Interviewer: The target is the bacterial thiamine biosynthesis protein ThiS.

Target sequence: MELIINGEAHEYLKPLTVQELLQQLNLNAERVIVEINRTILSPTGHNETELKQGDTIELVQFVGGG

Starting binder: GLRIRIRIVNTVPDPDVRRGLDSLANLLRRVAREPDDRERIKRLVRFVADVLEERFGLRVRARVTFDGDEITVNIEVSDRQ

Computed backbone of the complex, before any changes:
Amino acid sequence: MELIINGEAHEYLKPLTVQELLQQLNLNAERVIVEINRTILSPTGHNETELKQGDTIELVQFVGGG
Amino acid sequence: GLRIRIRIVNTVPDPDVRRGLDSLANLLRRVAREPDDRERIKRLVRFVADVLEERFGLRVRARVTFDGDEITVNIEVSDRQ
């Protein structure tokens, strides 16, 4: 499955939910804003939103260093 | 696409805030190169501002203005006092 993440193509072996994608990227849902196909996704939807072939995902990341 | 000018004034020393604002700026530059979607730009800026206020407890002033084919995004971030 191919996803476009922050403007770049990424390949995944299996279908993923948004929550699973964030886990693969080592991102905390509380530290990221997710937009899928031009629609901002509420954190409550991360477990129930399935990503599909060709989905465009934009991530705004607030990564904790301290 | 649109010509975009981004001005960010951030007085908060937290590197997470700086990284988030940089991440938003990069996203907005990519979005501006796509077919004109002015509402998407406004929604992204508002949502990030809300996150900074609600999750980081910061004071945020954000303004998005349109002048012909130009978008100006102004974001001011400071500690809430």

Designer: All structures and binding outcomes here are computational predictions, not measurements.

Interviewer: What does G20N+L27R do in the binder's first helix?

Designer: It is predicted to weaken binding greatly. G20 originally grazes target V60, Q61 and F62, while L27 rests against target E58. The variant has no reliable placement, so its contacts are unknown and neither substitution can be blamed alone.

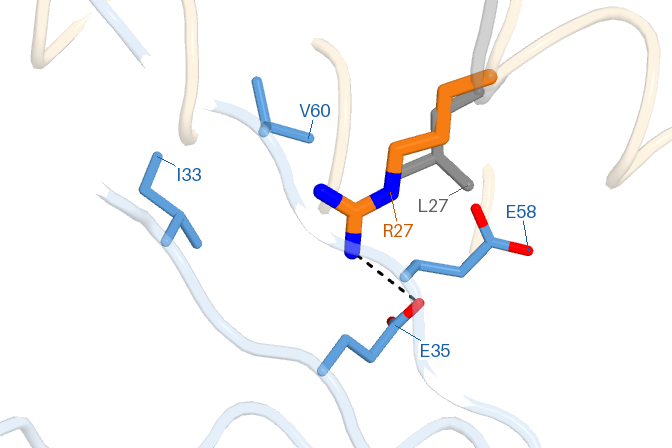
L27R near target I33, E35, E58 and V60, with the old side chain gray, the new one orange and target residues blue. Here and below, any dashes link polar atoms that lie close in one sampled model; some don't hold up in repeat predictions, and the text doesn't count them.

Interviewer: And G20S+L44F+F47H+F56Y?

Designer: That ranks worse than the start, which remains the running best. Besides G20, it alters the second helix, where L44 meets target E35 and I40, F47 covers target I33 and I40, and F56 meets target F62. How the replacements sit is uncertain.

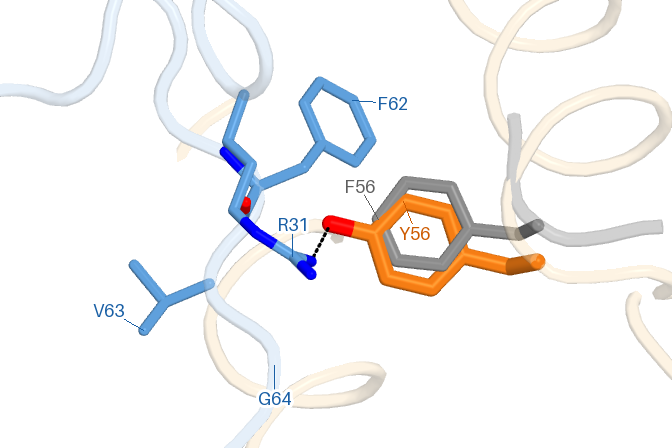
F56Y near target R31, F62, V63 and G64.

Interviewer: What about F47Y alone?

Designer: It ranks far better and becomes the running best. Tyrosine lies against target I33 and I40, just as phenylalanine does. Its hydroxyl may suit a partly exposed edge of this hydrophobic patch, but the contacts don't explain the gain.

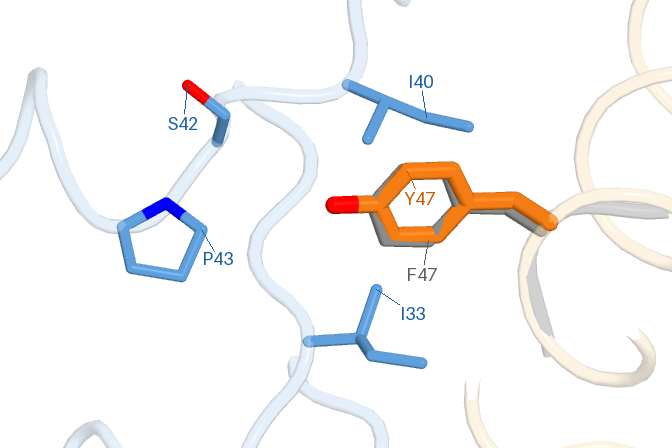
F47Y beside target I33, I40, S42 and P43.

Interviewer: With Y47 in place, how does L52W fare?

Designer: Predicted binding weakens. Either side chain reaches target F62 from the second helix. However, binder S23 loses its packing against target V60 and its hydrogen bond to the target's L59 backbone, while binder L27 picks up V60. The bulkier ring may displace the neighbouring helix.

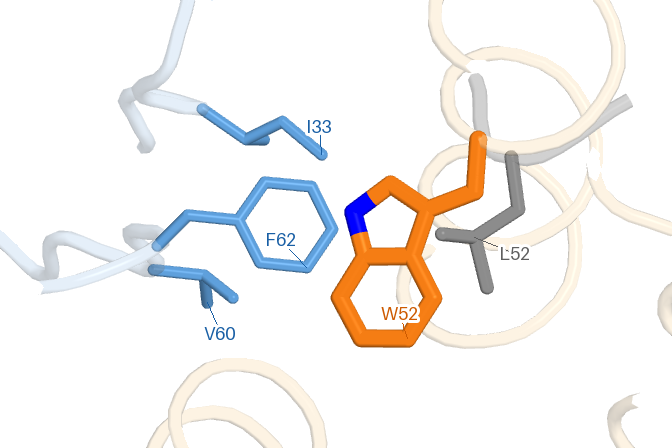
L52W with target I33, V60 and F62.

Interviewer: What happens with R30L+V51L?

Designer: It ranks far worse, with no dependable bound arrangement. In the running best, R30 hydrogen-bonds to target N6 and forms a salt bridge with target E58, while V51 touches target I33. Leucine cannot supply those polar interactions, a plausible cost, though V51L may contribute.

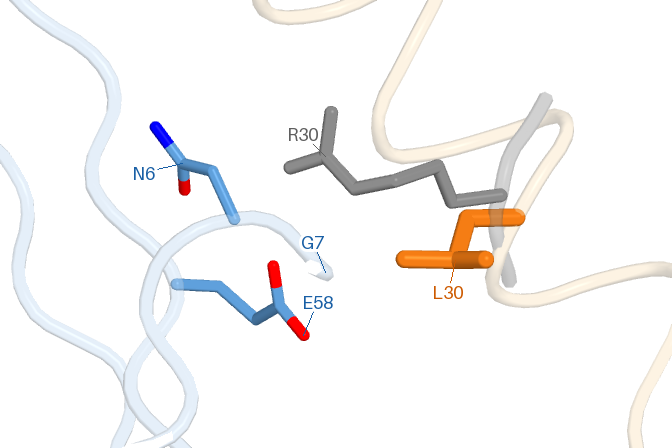
R30L near target N6, G7 and E58.

Interviewer: And F56A?

Designer: It is predicted to weaken binding. The F56 ring lies against target R31 and F62, whereas alanine makes no lasting contact. The first helix also loses D16's salt bridge to target R31 and hydrogen bonds to the target backbone at L59 and V63, suggesting that the ring steadies the wider interface.

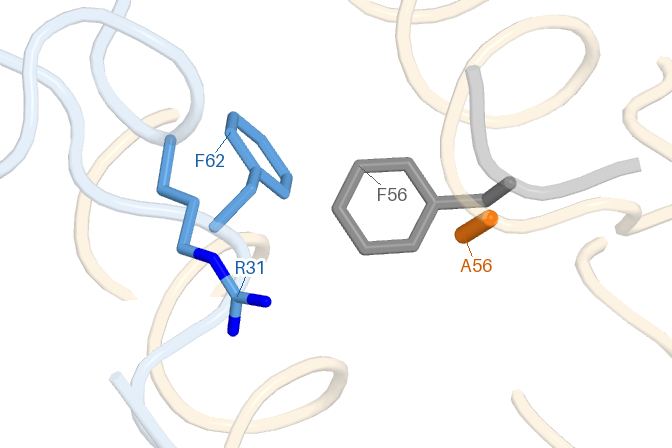
F56A beside target R31 and F62.

Interviewer: What does the charge reversal R40E do?

Designer: Expected binding weakens sharply. R40, in the second helix, forms a salt bridge with target E35 and leans against target R38 despite their like charges. The variant cannot be placed with confidence, but glutamate would probably turn attraction to E35 into repulsion.

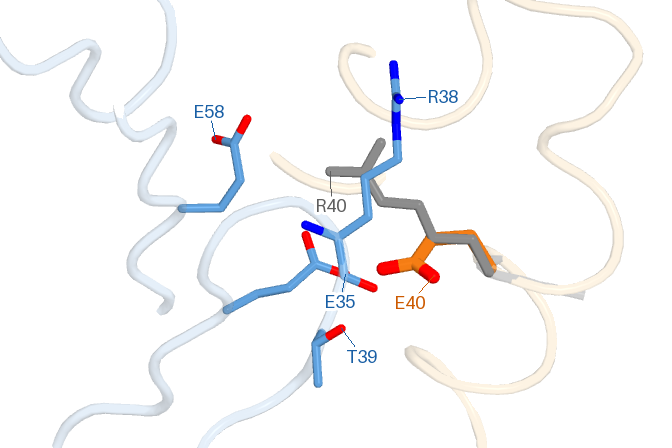
R40E overlaid on the earlier design's pose, with target E35, R38, T39 and E58.

Interviewer: How about D16W+G20V+R30T+R55N?

Designer: It ranks far worse, and its position on the target is unresolved. It removes the charges pairing D16 with target R31 and R30 with target E58. Valine might also crowd the backbone hydrogen bond between G20 and target Q61. R55 only brushes the target beforehand. These effects cannot be separated.

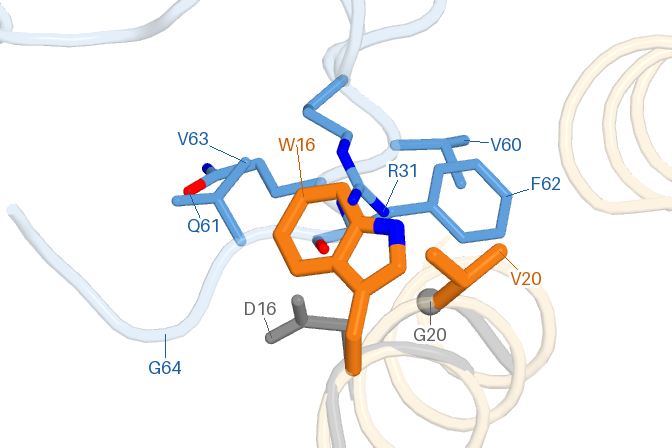
D16W+G20V overlaid on the earlier design's pose, with target R31 and V60 through G64.

Interviewer: And E34D+R43A?

Designer: This variant ranks worse. Aspartate keeps position 34's salt bridge to target R38, and position 43 only skims the target before and after. Binder R19 loses its hydrogen bond to the target's V63 backbone, but the local contacts offer no clear explanation.

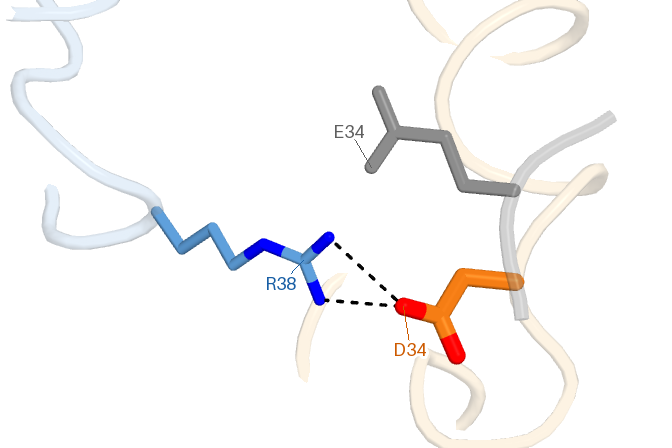
E34D beside target R38.

Interviewer: What comes of S23N+F56Q?

Designer: Predicted binding is much weaker. S23, in the first helix, hydrogen-bonds to the target backbone at L59 and Q61, whereas asparagine makes only glancing contact. Glutamine gives up F56's packing against target R31 and F62, and binder D16 and R19 lose polar links too. Serine's short reach may suit this closely approached strand, although its share isn't isolated.

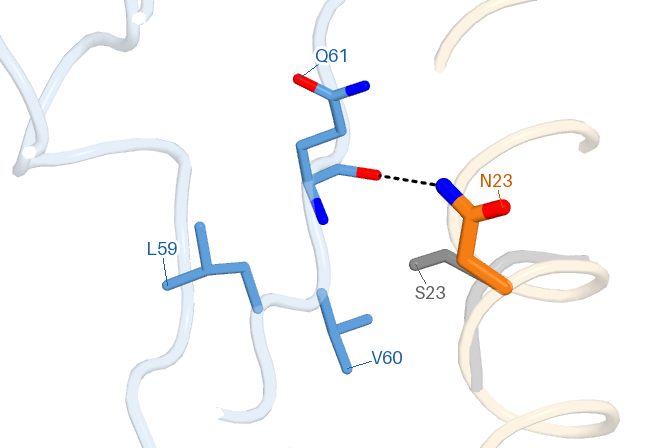
S23N against target L59, V60 and Q61.

Interviewer: And S23Y+R30H+R40K+R43Y?

Designer: It ranks far worse, without a trustworthy pose. Tyrosine may be too large for S23's place against the target strand. The arginines pairing with target E58 and E35 also change, as does peripheral R43, so no single cause emerges.

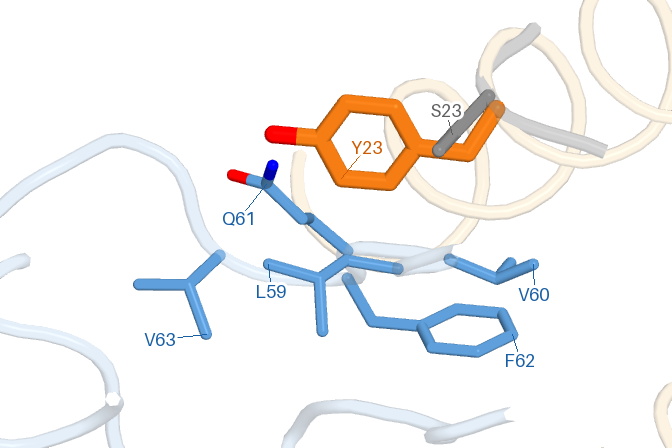
S23Y overlaid on the earlier design's pose, with target L59 through V63.

Interviewer: What about P35D+V48T?

Designer: The pair is predicted to strengthen binding, and both join Y47 in the running best. In the loop between the helices, P35 has no stable target contact, while aspartate forms a salt bridge with target R38. Threonine, shaped much like valine, keeps position 48 against target I33. Binder L24 gains target V60 and binder R30 gains target G7, though R19 loses its bond to target V63. The new charge pair may help, but neither substitution appears alone.

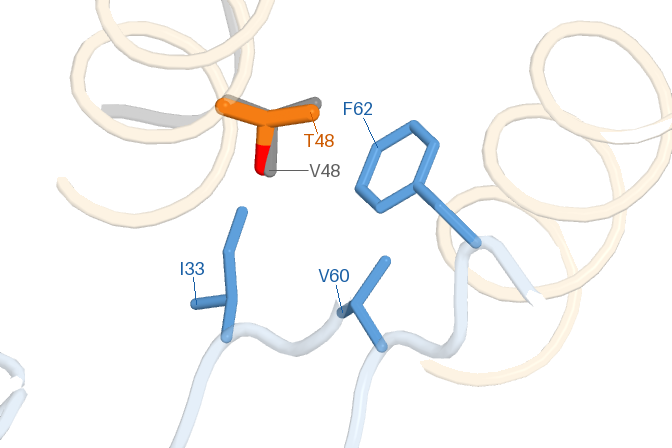
V48T near target I33, V60 and F62.

Interviewer: On that background, what does F56L do?

Designer: It ranks worse. Leucine still touches target R31 and F62, and binder L21 now reaches F62. Yet D16 loses its salt bridge, and S23 loses its packing against target V60 and its bond to target Q61. As with alanine, the aromatic ring seems to matter beyond its immediate neighbours.

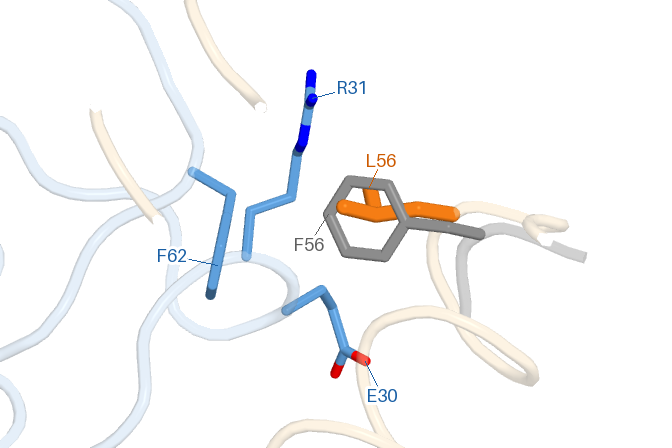
F56L with target E30, R31 and F62.

Interviewer: And R19S+L27V+R61E+F66V?

Designer: Modelled binding strengthens, so all four enter the running best. R19 rests against target G64, whereas serine hydrogen-bonds to the target backbone at Q61 and V63. V27 keeps contact with target E58 and adds hydrophobic V60, and R30 gains a bond to the target's N6 backbone. Binder positions 61 and 66, on its second strand, make no persistent target contact either way. The first-helix substitutions therefore seem the likelier contributors.

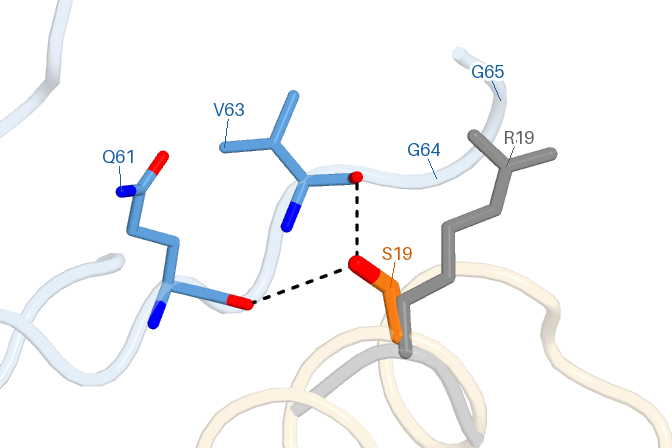
R19S near target Q61, V63, G64 and G65.

Interviewer: How does D16G compare?

Designer: Predicted binding is essentially unchanged, and the running best keeps D16. Glycine gives up the salt bridge to target R31, packing against target F62 and V63, and a hydrogen bond to the target's G64 backbone. Binder R55 also loses its salt bridge with target E30. The contacts don't explain why this costs so little.

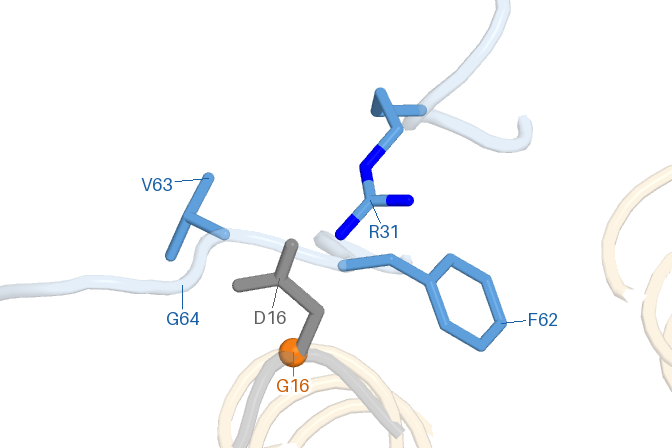
D16G beside target R31, F62, V63 and G64.

Interviewer: What about D16N+S19Y+R40A+Y47H?

Designer: It ranks far worse, with no reliable placement. It removes the serine that bonds to the target backbone, the arginine paired with target E35 and the tyrosine covering target I33 and I40. Given the tolerance for D16G, those losses may matter more than D16N.

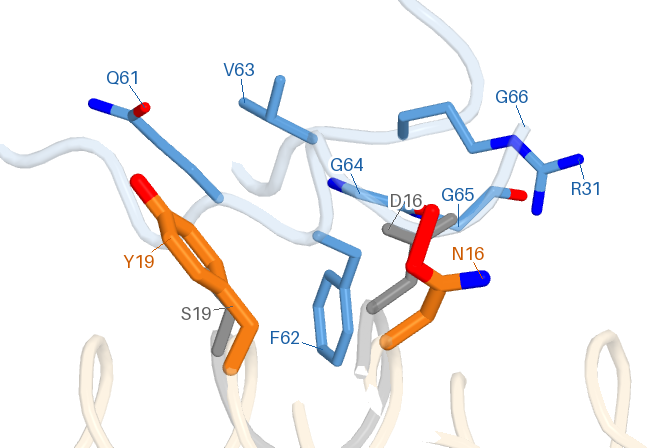
D16N+S19Y near target R31 and Q61 through G66.

Interviewer: Which design is best overall?

Designer: The one carrying R19S+L27V+P35D+F47Y+V48T+R61E+F66V. It ranks far better than the start, and its interface is confidently predicted.

Final sequence: GLRIRIRIVNTVPDPDVRSGLDSLANVLRRVAREDDDRERIKRLVRYTADVLEERFGLRVEARVTVDGDEITVNIEVSDRQ

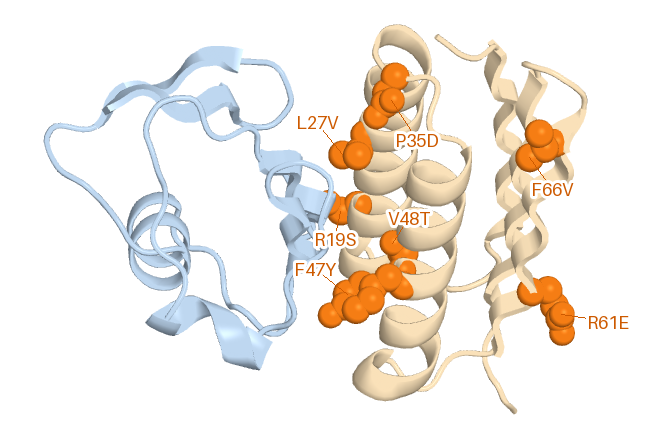
The whole final complex, with the target pale blue, the binder pale orange and side chains that differ from the start as orange spheres.

Interviewer: What does this target want from a binder?

Designer: The predictions favor a helix lying close along target L59 to V63, with small binder residues S19, G20 and S23 hydrogen-bonding to that backbone, and hydrophobic L24 and V27 covering target V60. On the second helix, they favor tyrosine at 47 over target I33 and I40, the only gain traced to a single substitution, with L52 and aromatic F56 against target F62. Around this packing, they favor complementary charges: binder R30 for target E58, binder R40 for target E35, and binder D35 for target R38. The side chain of binder D16 appears dispensable.

They disfavor glutamate at binder position 40, tryptophan at 52, and alanine or leucine at 56. Larger residues at 20 and 23 and replacements for R30 also look unfavorable, though that evidence comes only from combined substitutions.